# Substitutions in a nanobody designed against a gamma-glutamylcyclotransferase family protein

Target, a gamma-glutamylcyclotransferase family protein from Bacillaceae: MSSKSQIQDKNMKSSLVFVYGTLRKGESNHHLLAGTNCVNERAWINGTLYDTGQGYPALSLTPFGSVYGEVYEVDDKLISKLDQLEGYQFGRERNLYEREMKKIMTNDGLVETYIYTVDHNPSLCIKRIECGDWVNRS

Starting nanobody (numbered sequentially along the chain, as is the target): EVKLVESGGGLVQPGGSLRLSCAASGSSFGLIFMGWYRQTPGKQRDLVADINIDGDTNYGDSVKGRFTISRDNTKNTVYLQMNSLKPEDTAVYYCYGLRIKGPSYWGQGTQVTVSS

In silico complex, binder last:
Amino acid sequence: MSSKSQIQDKNMKSSLVFVYGTLRKGESNHHLLAGTNCVNERAWINGTLYDTGQGYPALSLTPFGSVYGEVYEVDDKLISKLDQLEGYQFGRERNLYEREMKKIMTNDGLVETYIYTVDHNPSLCIKRIECGDWVNRS
Amino acid sequence: EVKLVESGGGLVQPGGSLRLSCAASGSSFGLIFMGWYRQTPGKQRDLVADINIDGDTNYGDSVKGRFTISRDNTKNTVYLQMNSLKPEDTAVYYCYGLRIKGPSYWGQGTQVTVSS
């Protein structure tokens, strides 16, 4: 029997991830999501979006404001790759971004997804993007 | 700025082999992934293979067992050995590199054609 360690069919195990920056459709890192299912093309969470000045955004979870993005279904291998992209490692003392599980608003109701945030690393929060939408920023 | 230069593409008969290489130059420090995507007309780019700085590999399902990716971190170069080539492997192969948080870097692409 193939190893049950992976229990479970780890290729069949999937998670949802909310993306609000360079992973969005049309953006520079979107190719990392090639072949995945886009579950919601327009979703949002309360928070504040910032331009880091380094070519990518940062999200701070605040009770005000809205940050817009997309939701994708991803497997464990891709989550590991996204963690490396975002500078996150479980158990590490200092991460660039932290991965959290949060409820995301969609036109079809609330869904729980992973999201990468900078609440513990506010030095990335340089210039607010008032519209909350990285793709349509200006 | 990172510049990626591919080599090794070309025309080969079915069952044959090719070896692609891609060297990163410029400010290439910190490329956490290097590898290849391929694209045929009318389709999205598909992952062929990539390899992270620690040597962990990922392969597209259609190439597993036939292609082998490897990486030389001292030369910032990635290699793709392609064996048992089939006509459906015909595509433009793009080298790519990924830095933490991005951006992604892409080569100009090299044509691989498998035809008798």
């Amino acid at each position: 029997m193939s190893s049950k360690s992976q229990i479970q069919d780890k290729n069949m195990k999937s998670s949802l991830v909310f993306v609000y920056g360079t992973l969005r459709k049309g953006e520079s890192n979107h190719h990392l999501l090639a072949g995945t299912n886009c579950v919601n093309e327009r979703a949002w969470i309360n928070g504040t979006l910032y331009d880091t000045g380094q070519g990518y955004p940062a999200l701070s979870l605040t009770p005000f404001g809205s940050v817009y993005g997309e939701v994708y279904e991803v497997d464990d291998k891709l989550i590991s790759k996204l963690d490396q992209l975002e500078g996150y490692q479980f158990g590490r003392e200092r991460n660039l971004y932290e991965r959290e599980m949060k409820k995301i608003m969609t036109n079809d109701g609330l869904v729980e997804t992973y999201i990468y945030t900078v609440d513990h690393n506010p030095s990335l929060c340089i210039k607010r993007i008032e519209c909350g939408d990285w793709v349509n920023r200006s | 700025e990172v510049k990626l230069v591919e080599s090794g593409g070309g025309l080969v008969q079915p069952g044959g082999s090719l070896r692609l290489s891609c060297a990163a130059s410029g400010s290439s420090f910190g490329l956490i992934f290097m590898g290849w995507y391929r694209q045929t007309p009318g389709k999205q780019r598909d992952l062929v293979a990539d390899i992270n700085i620690d040597g962990d590999t990922n392969y597209g399902d259609s190439v597993k067992g036939r292609f082998t990716i490897s990486r030389d971190n001292t030369k910032n170069t990635v290699y793709l050995q392609m064996n048992s080539l089939k006509p459906e492997d015909t595509a433009v192969y793009y080298c790519y590199g990924l830095r933490i948080k991005g951006p992604s870097y892409w080569g100009q692409g090299t044509q691989v054609t498998v035809s008798s």

All structures and changes in binding described here are computed predictions, not measurements.

Mutant 1. Ile100→Val shortens a CDR3 side chain that rests against target Gly87 in the starting design, the initial template. Predicted binding is essentially unchanged, and the substitution is not kept. Valine only grazes target residues Gln84 to Gly87 and Leu96, but it remains branched and nonpolar, which may be enough here.

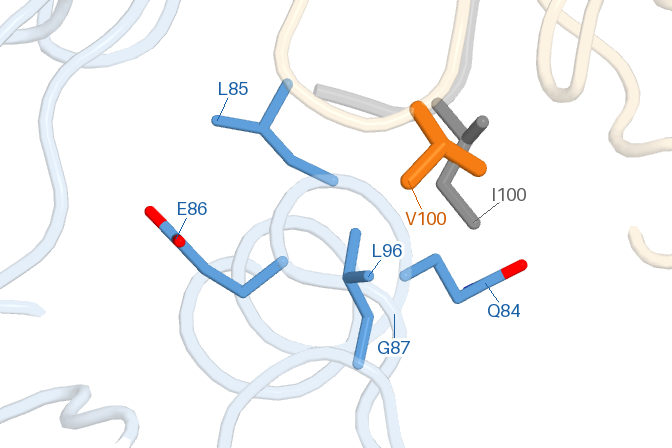
Ile100→Val beside target Gln84 to Gly87 and Leu96, with the old side chain gray, the new one orange and target residues blue. Only one of the repeated predictions is pictured each time, with dashes for its possible hydrogen bonds; only those that persist from model to model count as bonds in the text.

Mutant 2. Gly102→Arg adds a side chain in CDR3, where glycine only brushes target Asn29 and Leu85. The mutant is a better predicted binder and becomes the template. Arg102 hydrogen-bonds through its backbone to target Asn29 and through its side chain to the backbone of target Gln54. Binder Pro103 now meets target Ser28, and binder Ser104 gains a backbone hydrogen bond to Asn29. A longer side chain probably helps by reaching a target loop that glycine cannot.

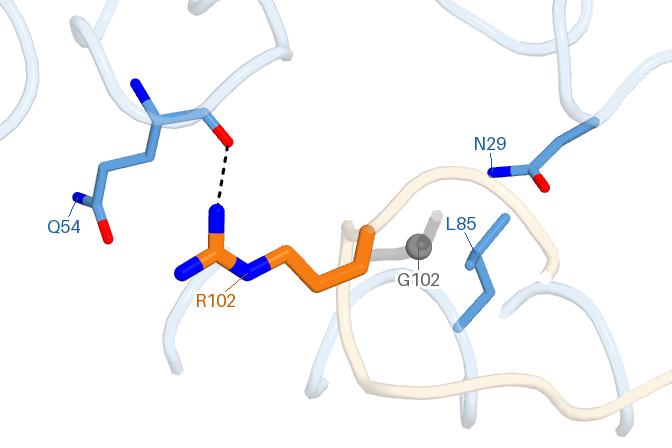
Gly102→Arg with target Asn29, Gln54 and Leu85.

Mutant 3. Ser104→Tyr replaces a small CDR3 residue that hydrogen-bonds to target Asn29 and His31. The result is a far poorer predicted binder, and Ser104 stays. No reliable binding arrangement emerges. The ring is probably too bulky for a site where a short hydroxyl side chain fits close against polar partners.

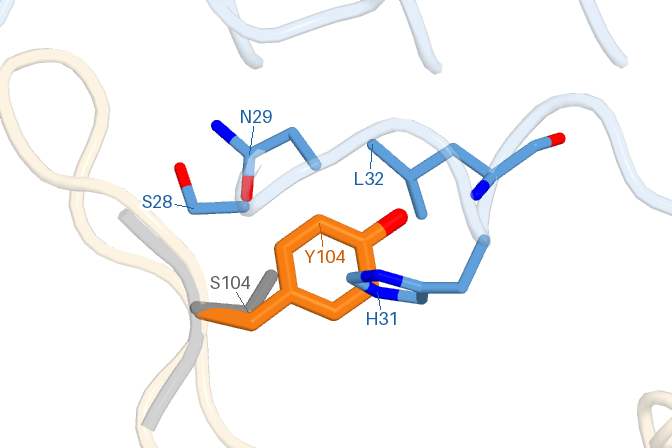
Ser104→Tyr laid onto the template's pose, with target Ser28, Asn29, His31 and Leu32.

Mutant 4. Lys101→Ile alters a CDR3 residue that lies against target Tyr56, Glu86, Leu96 and Tyr97, forms a salt bridge with Glu86 and makes a backbone-to-backbone hydrogen bond with Leu85. This mutant is a much poorer predicted binder and is discarded. It cannot be placed on the target with confidence. Isoleucine lacks both the reach and the charge of lysine, whose flexible stem and terminal amine seem suited to this partly aromatic, partly acidic site.

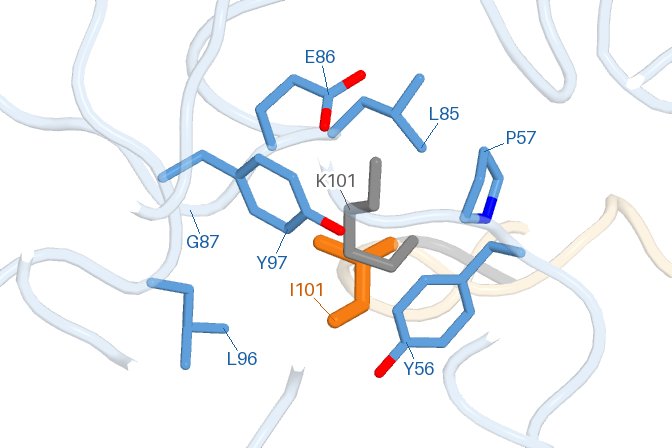
Lys101→Ile with target Tyr56, Glu86, Leu96, Tyr97 and their neighbors.

Mutant 5. Asn52→Ile exchanges a CDR2 amide that hydrogen-bonds to target Gln84 for a branched hydrocarbon. A far poorer predicted binder results, so the template stands. The modelled complex is too uncertain to assign contacts. Isoleucine presumably sets nonpolar bulk against the glutamine amide while offering it no hydrogen bond.

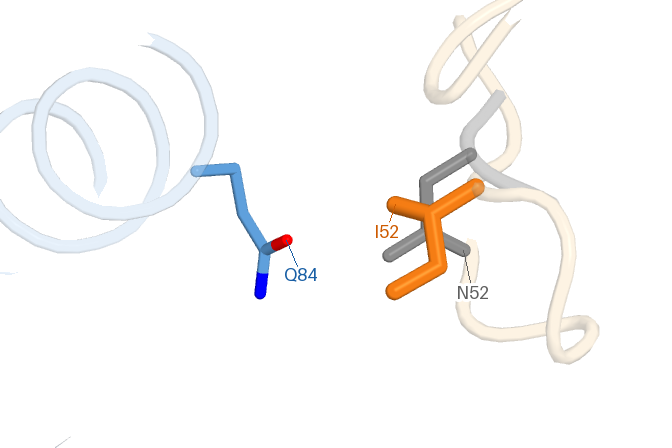
Asn52→Ile with target Gln84.

Mutant 6. Arg99→Thr changes a CDR3 residue in only marginal contact with target Leu85. The mutant is a poorer predicted binder and is not retained. Threonine has the same marginal contact, so the interface does not explain the difference. An effect on loop shape or overall charge is possible.

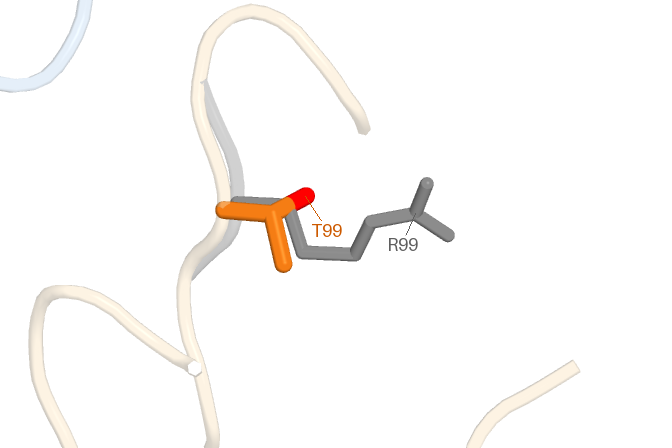
Arg99→Thr, with no target residue close enough to be drawn.

Mutant 7. Lys101→Arg keeps the positive charge at the position that pairs with target Glu86 and lies among target Tyr56, Leu96 and Tyr97. It gives a poorer predicted binder, and lysine remains. Arginine preserves the contacts with both tyrosines and Leu96, keeps the backbone bond to Leu85 and adds a hydrogen bond to Tyr56, but it loses the salt bridge. Charge alone appears insufficient: the charged group probably has to sit where it can meet Glu86.

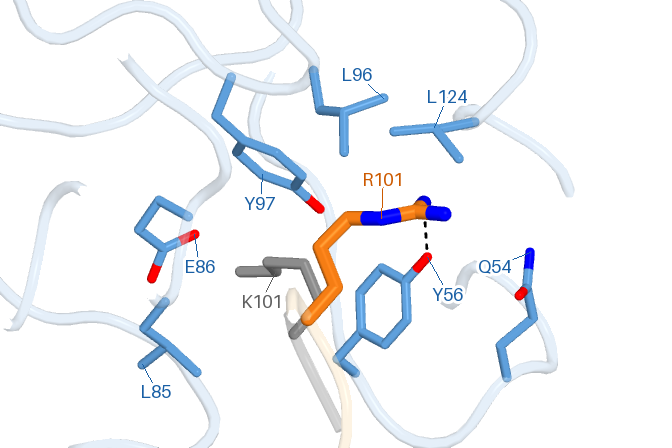
Lys101→Arg with target Tyr56, Leu85, Glu86, Leu96, Tyr97 and nearby residues.

Mutant 8. Asn52→Arg puts a long, charged side chain in place of the CDR2 amide bonded to target Gln84. The mutant is a much poorer predicted binder and is set aside. As with isoleucine, no dependable pose is found. Since arginine can donate hydrogen bonds, the two results suggest that this position needs compactness as well as polarity.

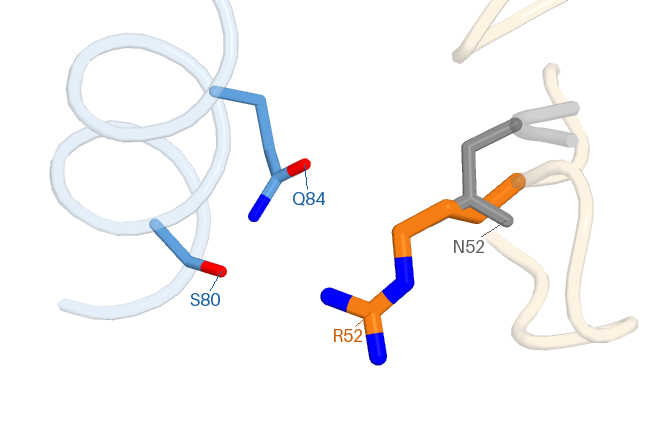
Asn52→Arg with target Ser80 and Gln84.

Mutant 9. Asn58→Val replaces another CDR2 amide, this one hydrogen-bonded to target Lys77. This is a poorer predicted binder than the template, which keeps Asn58. Valine makes no consistent contact with the target. The likely cost is the loss of a neutral hydrogen-bond acceptor beside the lysine.

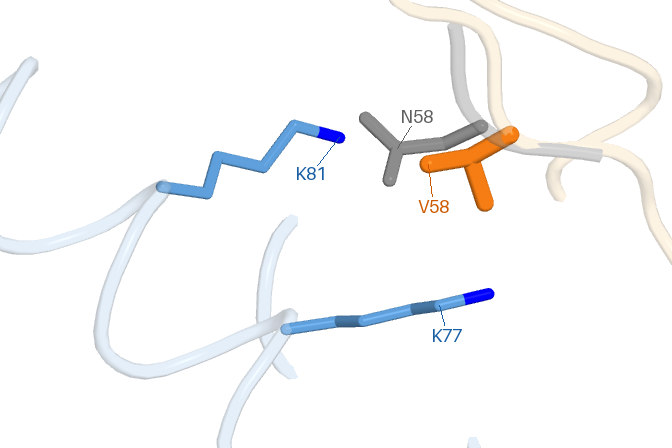
Asn58→Val with target Lys77 and Lys81.

Mutant 10. Phe33→Tyr adds a hydroxyl to a CDR1 ring that lies against target Lys81 and Gln84. The substitution yields a better predicted binder, which becomes the template. Tyr33 retains both contacts and adds a hydrogen bond to Gln84. Binder Asn52 loses its own bond to Gln84, while the backbone of binder Thr57 gains one to target Lys77. Tyrosine probably suits this helix because it can both cover the side chains and engage a polar tip.

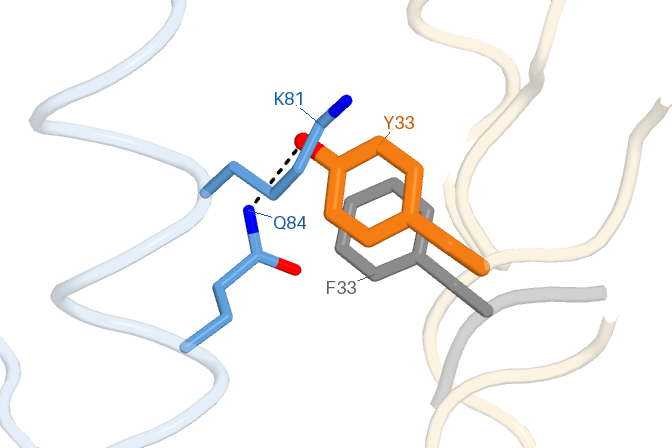
Phe33→Tyr with target Lys81 and Gln84.

Mutant 11. Leu98→His introduces a polar ring where CDR3 nestles against target Leu32 and Leu85. The mutant is a far poorer predicted binder and is dropped. Its position on the target is unresolved. A rigid imidazole is probably a poor match for two leucines, which offer nothing to its nitrogens.

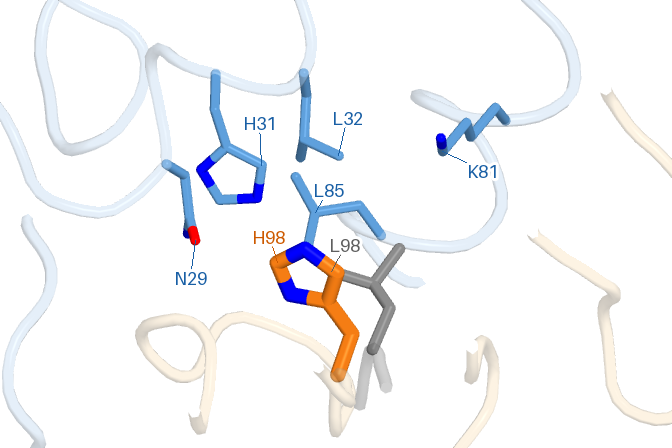
Leu98→His with target Leu32, Leu85 and the nearby Asn29, His31 and Lys81.

Mutant 12. Ile100→Asn places an amide at the CDR3 position resting on target Gly87. The outcome is a much poorer predicted binder, and isoleucine stays. No trustworthy complex is obtained. Because valine is tolerated, the cause is more likely polarity or the loss of branching near the backbone than smaller size.

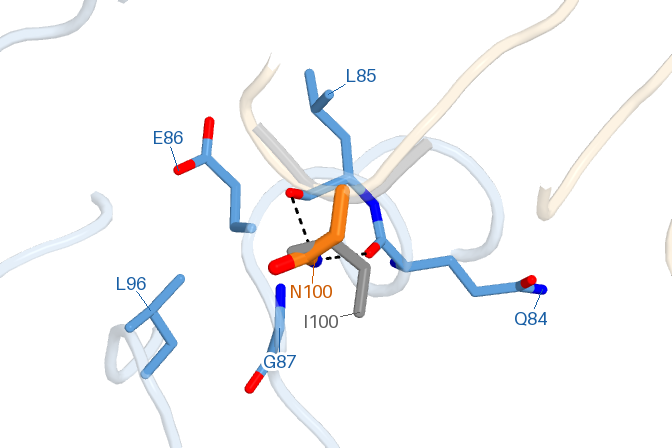
Ile100→Asn with target Gln84 to Gly87 and Leu96.

Mutant 13. Asn58→Arg lengthens a CDR2 residue that, in the current template, only skims target Lys77 and Lys81. It produces a far poorer predicted binder and is not carried forward. Arg58 reaches target Lys77 and Leu78 but brings its positive charge close to Lys81. Binder Tyr96 gains a hydrogen bond to Lys81, and binder Tyr33 loses its bond to target Gln84. Charge repulsion and that lost bond plausibly outweigh the added contacts.

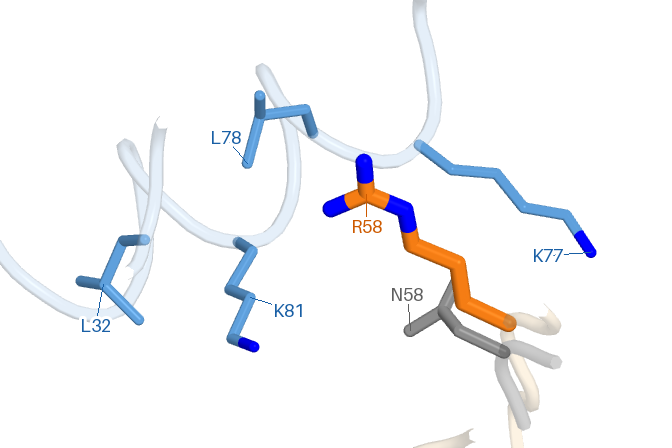
Asn58→Arg with target Leu32, Lys77, Leu78 and Lys81.

Mutant 14. Leu98→Met puts a longer, unbranched side chain at the CDR3 contact with target Leu32 and Leu85. The mutant is a better predicted binder and is adopted as the template. Met98 keeps both leucine contacts and extends to target Lys81 and Gln84. Binder Asn52 regains its hydrogen bond to Gln84, and the backbone of binder Lys101 bonds to target Asn29, while binder Ser104 loses both of its bonds to Asn29. Unlike histidine, methionine is flexible and nonpolar, and probably fills the space between the target helices more completely.

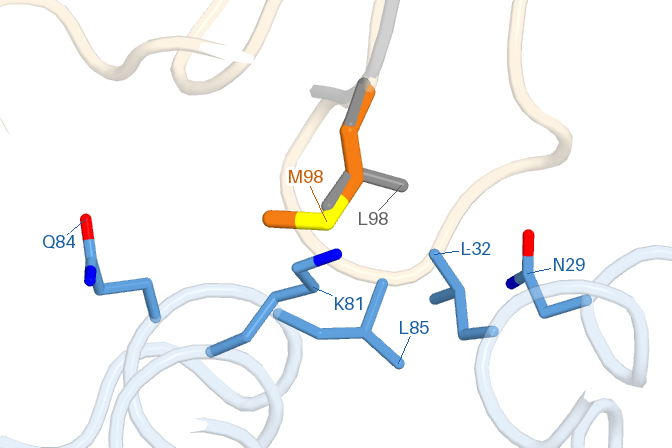
Leu98→Met with target Asn29, Leu32, Lys81, Gln84 and Leu85.

Mutant 15. Arg102→Leu replaces the CDR3 arginine, which now hydrogen-bonds to target Gln54 and, through its backbone, to target Asn29. A better predicted binder results, and the substitution is kept. Leu102 gives up those bonds and lies against the ring of target Tyr56. The earlier gain over glycine therefore seems not to require a charge. Both side chains reach the same target loop, where nonpolar contact appears to serve better.

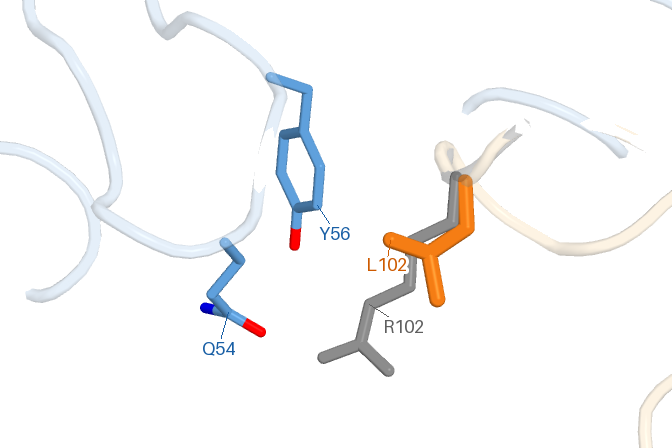
Arg102→Leu with target Gln54 and Tyr56.

The best design overall is mutant 15, which differs from the start by Phe33→Tyr + Leu98→Met + Gly102→Leu. It is a far better predicted binder than the starting nanobody, and its interface is modelled with confidence.

Final sequence: EVKLVESGGGLVQPGGSLRLSCAASGSSFGLIYMGWYRQTPGKQRDLVADINIDGDTNYGDSVKGRFTISRDNTKNTVYLQMNSLKPEDTAVYYCYGMRIKLPSYWGQGTQVTVSS

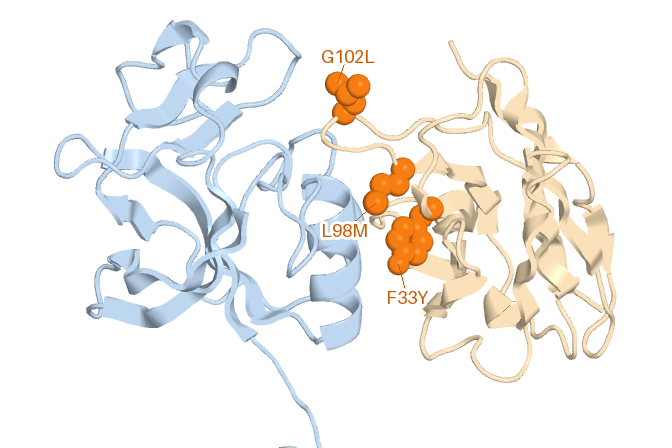
The whole final complex, with the target pale blue, the binder pale orange and side chains that differ from the start as orange spheres.

The predictions favor a binder that covers the target helix bearing Lys81, Gln84 and Leu85, together with the neighboring loops. In CDR3, they favor lysine at 101 to pair with target Glu86 among Tyr56, Leu96 and Tyr97, and flexible, nonpolar methionine at 98 against target Leu32 and Leu85. Leucine is preferred at 102 against target Tyr56, a branched hydrocarbon at 100 beside target Gly87, and small, polar serine at 104 beside target His31. Arginine is preferred to threonine at 99, for unclear reasons.

Outside CDR3, they favor tyrosine at 33 and asparagine at 52 as hydrogen-bond partners for target Gln84, and neutral asparagine at 58 near the target lysines. Binder Asp50 forms a salt bridge with target Lys81, and binder Tyr37, Tyr96 and Trp106 lie against target His31, although these positions are untested. The predictions disfavor larger side chains at 52 and 104, polar ones at 98 and 100, positive charge at 58, and losing the salt bridge at 101.